Student: The target is a bacterial DUF465 domain-containing protein: MMRPEYDRLLTPGFRASVDQHTDPELLEEELHTLRQSLRSSQSGFDRQVLVTKMQYIHDRLAQLAADAGEEEA

The starting nanobody is: QVQLVESGGGSVQAGGSLRLSCAASGSISSIKTMGWFRQAPGKEREGVAALLTGSGSTYYANSVKGRFTVSLDNAKNTVYLQMNSLKPEDTALYYCAATELNIYIGIKPSWFWYWGQGTQVTVSA

Predicted starting complex, target first:
């Protein structure tokens, strides 16, 4: 695992659902939803989980952008 | 809570230089990316430059590459934007922004959570 918090804070189901996404627009919609949840969160742990989910999704977006560049080349 | 305070804006002739500063204070230990955005009248706010606080890695919008440099003074928790070879098209309200995410691609406003009030940069022909 590249980030230990992914195992600690994210369920396997959540990770699998993100890993299966290939459409960046859908991932960005999920980031928007999580950001709204973050604005309403007051718990430090809940906040940490939300931020970790958002980072996982952003990492997936970065991977998809790199893969798209390789396919076009 | 994170506070961002920009300074260094002003008016300059084309070809000139300015350096913007953004001092961060408050609960800053969680900040992973700091960046600069700008908004010209009638246009959407756009990303200009970003810096990852952990690695020091930087990246830029294509329109400013080679002219602008973002840097971090860790001791002062201050990020700078050095703007060289300024053009009238660089005229805008410049914002400092920060987020708790490591941002590796793109500089979208929706990915940044904390914002300064902005500092005006005006470049005359």
């Amino acid at each position: 695992m590249m980030r230990p918090e992914y195992d600690r804070l994210l369920t396997p189901g959540f990770r699998a659902s993100v890993d299966q996404h290939t459409d960046p627009e859908l991932l960005e919609e999920e980031l928007h939803t999580l950001r709204q949840s973050l604005r309403s969160s007051q718990s430090g742990f809940d906040r940490q989980v939300l931020v970790t989910k958002m980072q996982y999704i952003h990492d997936r977006l970065a991977q998809l952008a790199a893969d798209a560049g390789e396919e076009e080349a | 809570q994170v506070q961002l305070v920009e300074s260094g804006g002003g008016s300059v002739q084309a070809g000139g230089s300015l350096r913007l500063s953004c001092a961060a204070s408050g609960s800053i230990s969680s900040i992973k990316t700091m960046g600069w955005f700008r908004q010209a009248p009638g246009k959407e706010r756009e990303g200009v430059a970003a810096l990852l606080t952990g690695s020091g890695s930087t990246y830029y919008a294509n329109s400013v590459k080679g002219r602008f440099t973002v840097s971090l003074d860790n001791a002062k928790n201050t990020v700078y934007l050095q703007m060289n070879s300024l053009k009238p098209e660089d005229t805008a309200l410049y914002y400092c922004a920060a987020t708790e995410l490591n941002i590796y691609i793109g500089i979208k406003p929706s990915w940044f959570w904390y914002w300064g009030q902005g500092t005006q940069v005006t470049v005359s022909a």

Every structure and effect on binding discussed here comes from computation, not experiment.

Following Y104H and W111Y, numbered sequentially along the chain, how does the binder compare with the starting reference?

Tutor: It is predicted to bind far worse. In the reference's CDR3 loop, Tyr104 hydrogen-bonds to target Arg3 and His58, while Trp111 rests against target Leu31 and His58. The candidate cannot be placed reliably, so neither mutation can be singled out.

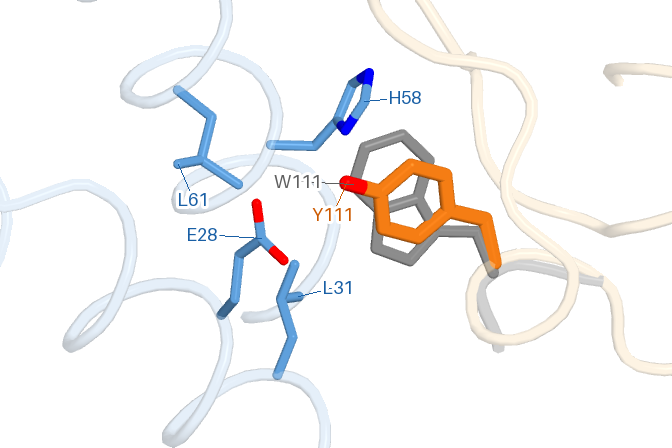
W111Y overlaid on the reference pose near target Glu28, Leu31, His58 and Leu61, with the old side chain gray, the new orange and target residues blue. In every panel, a dashed line is a polar contact in that particular model; a bond that most other predictions lack is treated as absent in the text.

Student: Do N102D and K108R sacrifice binding strength?

Tutor: No, predicted strength improves, making this the reference. Asp102 keeps asparagine's backbone hydrogen bond to target Gln55 and adds a salt bridge to target Arg3. Arg108 preserves lysine's salt bridge to target Glu28. The added charge pairing may help, though the mutations come together.

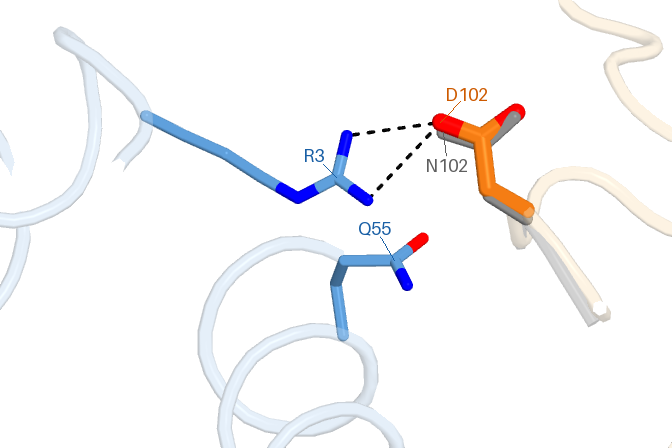
N102D with target Arg3 and Gln55.

Student: Up, down or flat: how does Y104F affect binding?

Tutor: Down, in the prediction. In this reference, Tyr104 lies against target His58 and Ala62 and hydrogen-bonds to Asp59. Phenylalanine touches target Met1 and Ala62 and makes a backbone hydrogen bond to His58, but loses the Asp59 bond, suggesting that the hydroxyl matters.

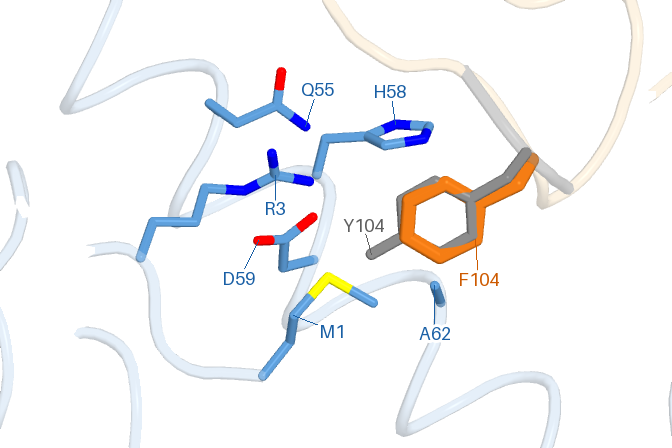
Y104F with target Met1, Arg3, Gln55, His58, Asp59 and Ala62.

Student: How does R108I compare with the reference?

Tutor: Predicted binding is far worse. Arg108's salt bridge to target Glu28 disappears, and isoleucine finds no lasting contact. Binder Trp111 gains packing against target Leu31 and Leu61, apparently too little to replace the charge pair.

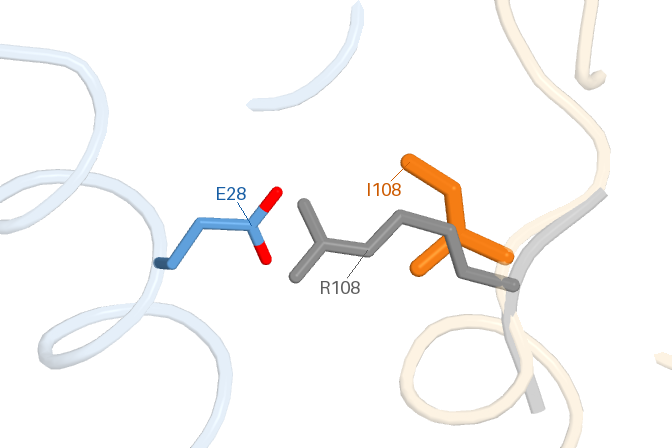
R108I with target Glu28.

Student: Do W111R and W113E cost binding strength?

Tutor: Yes, a great deal is expected to go. Trp111 contacts target Glu28 and His58, while Trp113 covers target Arg35, Leu38, Val51 and Met54. No dependable pose emerges, perhaps because charged side chains replace broad rings beside partly hydrophobic surfaces.

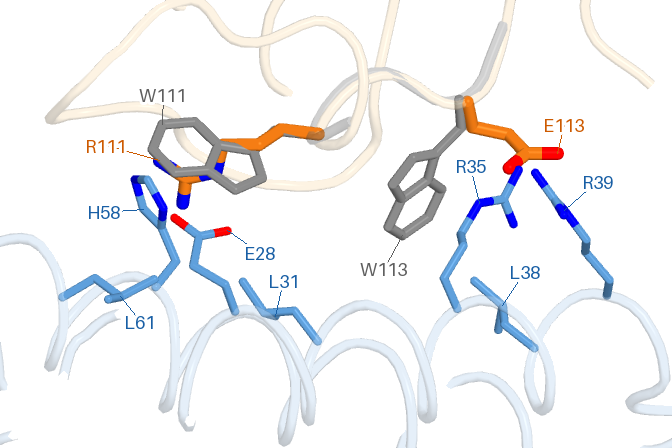
W111R and W113E overlaid on the reference pose near target Glu28, Leu31, Arg35, Leu38, Arg39, His58 and Leu61.

Student: Is binding up, down or flat with W111Y and W113D?

Tutor: Sharply down, by prediction, and the pose is again uncertain. Tyrosine keeps a ring at 111, but short, charged aspartate seems a poor substitute for Trp113 against target Leu38, Val51 and Met54.

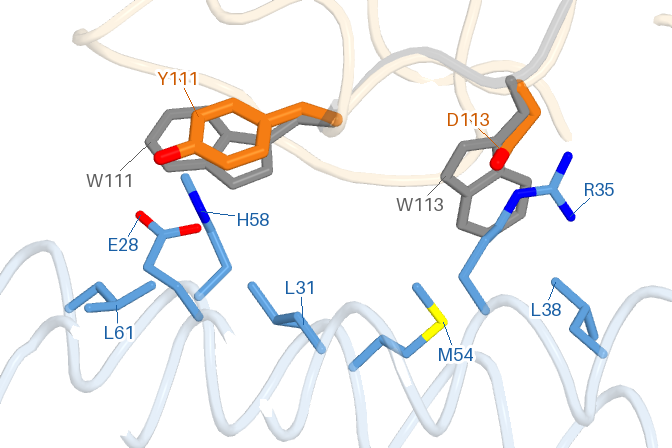
W111Y and W113D overlaid on the reference pose near target Glu28, Leu31, Arg35, Leu38, Met54, His58 and Leu61.

Student: Following D102N and G106A, how does the binder compare?

Tutor: It is modelled to bind worse. Asn102 makes backbone hydrogen bonds to target Gln55 and His58 but gives up the Arg3 salt bridge. Ala106 touches target Glu72, where glycine had no regular partner. The lost charge is a plausible cause, but this pair doesn't isolate it.

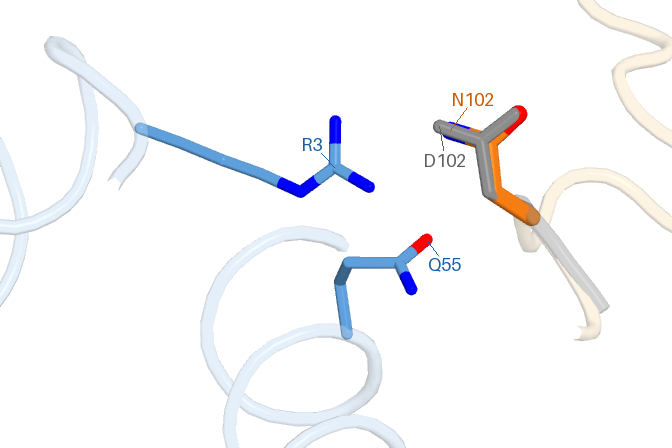
D102N with target Arg3 and Gln55.

Student: Does I103H sacrifice binding strength?

Tutor: Yes, the predicted loss is large. Both isoleucine and histidine sit against target His58, so the contacts don't explain it. Isoleucine's shape or nonpolar character may matter.

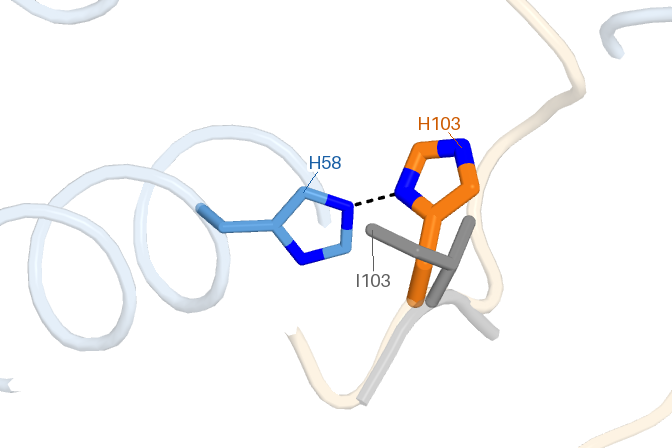
I103H with target His58.

Student: Up, down or flat for W111Y alone?

Tutor: Up, in the prediction, so it becomes the reference. Tyr111 keeps tryptophan's hydrogen bond to target Glu28 and its packing against Glu28 and His58, and adds Leu31. Binder Ile105 gains a backbone hydrogen bond to target His58, and Arg108 settles against Glu28. The smaller ring may fit more snugly. This points to W113D as the trouble in that earlier pair, and less firmly to Y104H, which came on a different background.

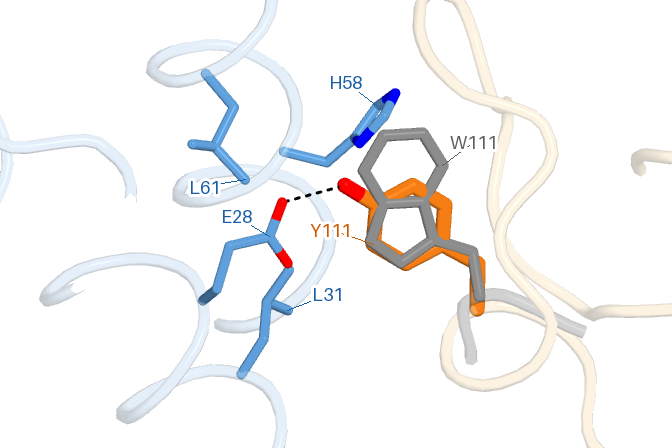
W111Y with target Glu28, Leu31, His58 and Leu61.

Student: How does the binder compare after I103K and Y114R?

Tutor: It is expected to bind far worse. Ile103 lies against target His58 and Tyr114 hydrogen-bonds to target Arg47, but the candidate has no trustworthy pose. Added positive charge near the target's arginines may be unwelcome, though either mutation could be responsible.

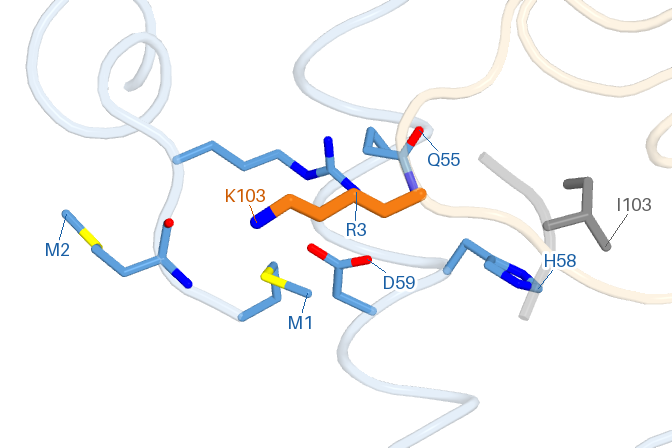
I103K overlaid on the reference pose near target Met1, Met2, Arg3, Gln55, His58 and Asp59.

Student: Do I103L and S110T give up binding strength?

Tutor: Yes, predicted strength falls steeply. Leu103 still meets target His58, while Thr110 loses serine's faint contact with target Arg35. Binder Ile105 loses its backbone bond to His58, and Arg108 its packing against target Glu28, although other packing appears. Even these conservative swaps may shift the loop, but their effects can't be separated.

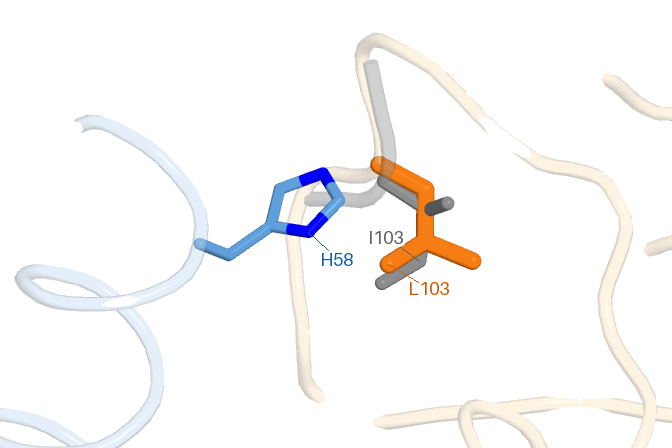
I103L with target His58.

Student: Do L101N and F112L send binding up, down or flat?

Tutor: Far down, as modelled. Leu101 nestles against target Met54 and Gln55, whereas Phe112 only grazes target Arg35. Polar asparagine may suit the methionine poorly, but with two mutations and no reliable pose, that remains a guess.

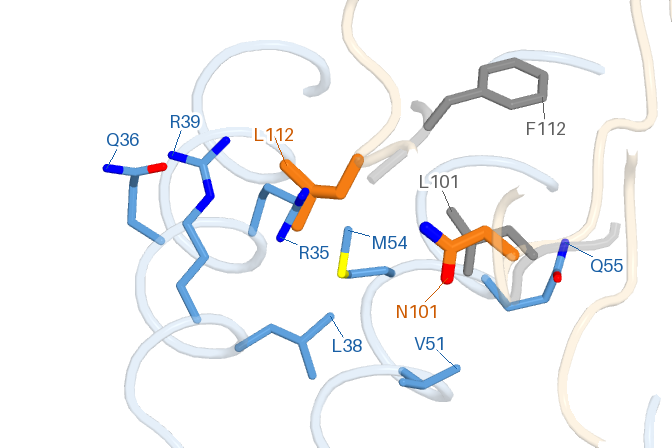
L101N and F112L overlaid on the reference pose near target Arg35, Gln36, Leu38, Arg39, Val51, Met54 and Gln55.

Student: Following I105Y, how does binding compare?

Tutor: It is predicted to be comparable, and the reference stays. Tyrosine keeps isoleucine's packing against target Ala62 and Ala65 and reaches Glu72, but loses the backbone bond to His58. Binder Tyr104 switches its hydrogen bond from target Arg3 to Asp59. Gains and losses seem to cancel.

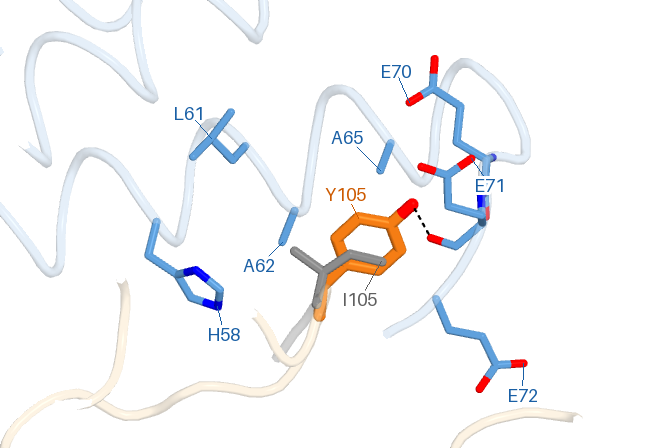
I105Y with target His58, Leu61, Ala62, Ala65, Glu70, Glu71 and Glu72.

Student: Does F112E sacrifice binding strength?

Tutor: Yes, heavily, according to the prediction. Glutamate might seem a natural partner for target Arg35, yet no convincing pose forms. Phe112's marginal contact with that arginine doesn't explain this; the ring may instead support the binder's loop.

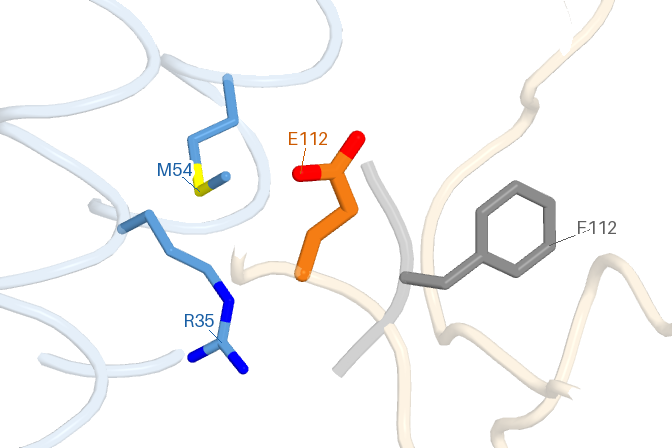
F112E overlaid on the reference pose near target Arg35 and Met54.

Student: Up, down or flat with Y59R?

Tutor: Up, as computed, and it becomes the reference. Neither tyrosine nor arginine at this CDR2 position holds a contact with the target, so the cause is unclear. Longer-range attraction to the target's acidic tail is one possibility.

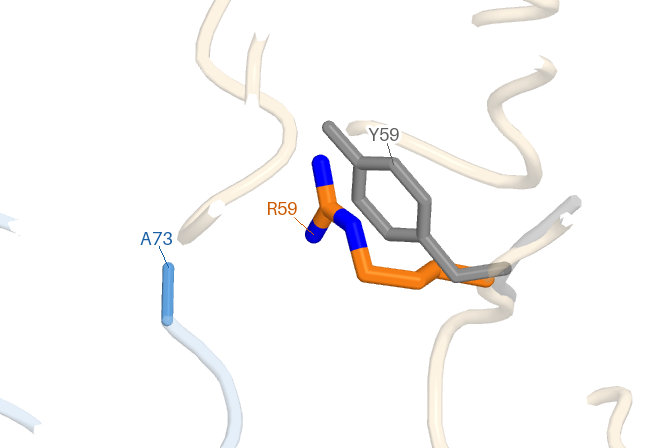
Y59R with target Ala73.

Student: How does D102L compare with the reference?

Tutor: It is expected to bind worse. Leucine keeps the backbone bond to target Gln55 but loses the Arg3 salt bridge. Binder Lys32 no longer crowds the like-charged Arg3, yet binding still suffers in the model. Along with the asparagine candidates, this suggests that negative charge at 102 helps.

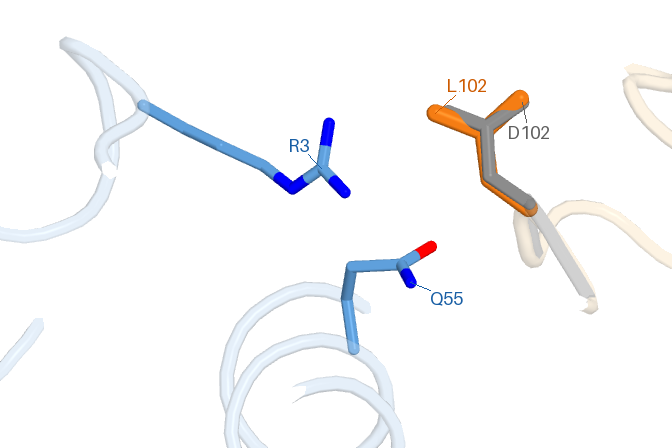
D102L with target Arg3 and Gln55.

Student: Does W113V cost binding strength?

Tutor: Yes, predicted strength drops. Tryptophan spans target Arg35, Leu38, Val51 and Met54, while valine reaches only Leu38. Binder Glu100 gains contact with Val51, and Phe112 a backbone bond to Arg35, but these apparently can't replace the ring's coverage.

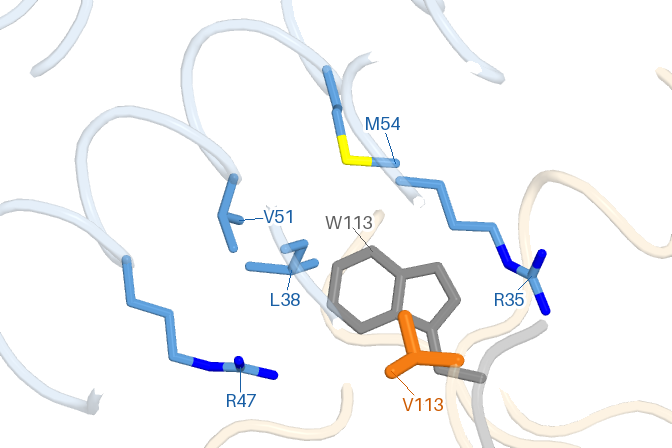
W113V with target Arg35, Leu38, Arg47, Val51 and Met54.

Student: Which design comes out best overall?

Tutor: The one carrying Y59R, N102D, K108R and W111Y, which has a confidently modelled interface and is predicted to bind far better than the start: QVQLVESGGGSVQAGGSLRLSCAASGSISSIKTMGWFRQAPGKEREGVAALLTGSGSTRYANSVKGRFTVSLDNAKNTVYLQMNSLKPEDTALYYCAATELDIYIGIRPSYFWYWGQGTQVTVSA

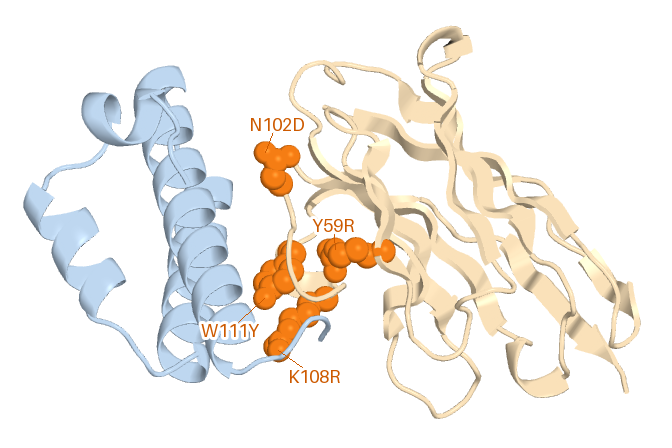
The final complex, with the target pale blue, the binder pale orange and side chains that differ from the start as orange spheres.

Student: What does this target want from a binder?

Tutor: The predictions favor a CDR3 that lays hydrophobic side chains along the target's helices, flanked by complementary charges. That means Trp113 across target Leu38, Val51 and Met54, Ile103 against His58, and Tyr111 by Glu28, Leu31 and His58. They favor an acid at 102 for target Arg3, a positive residue at 108 for target Glu28, and tyrosine's hydroxyl at 104.

Binder Leu101 against target Met54, and Glu100 and Tyr114 against target Arg47, also belong to the interface, though no candidate isolates them. Position 105 accepts isoleucine or tyrosine, and arginine is favored at 59 for reasons the contacts don't reveal. The predictions argue against shrinking or charging 113, removing the charge at 102 or 108, and placing histidine at 103 or glutamate at 112.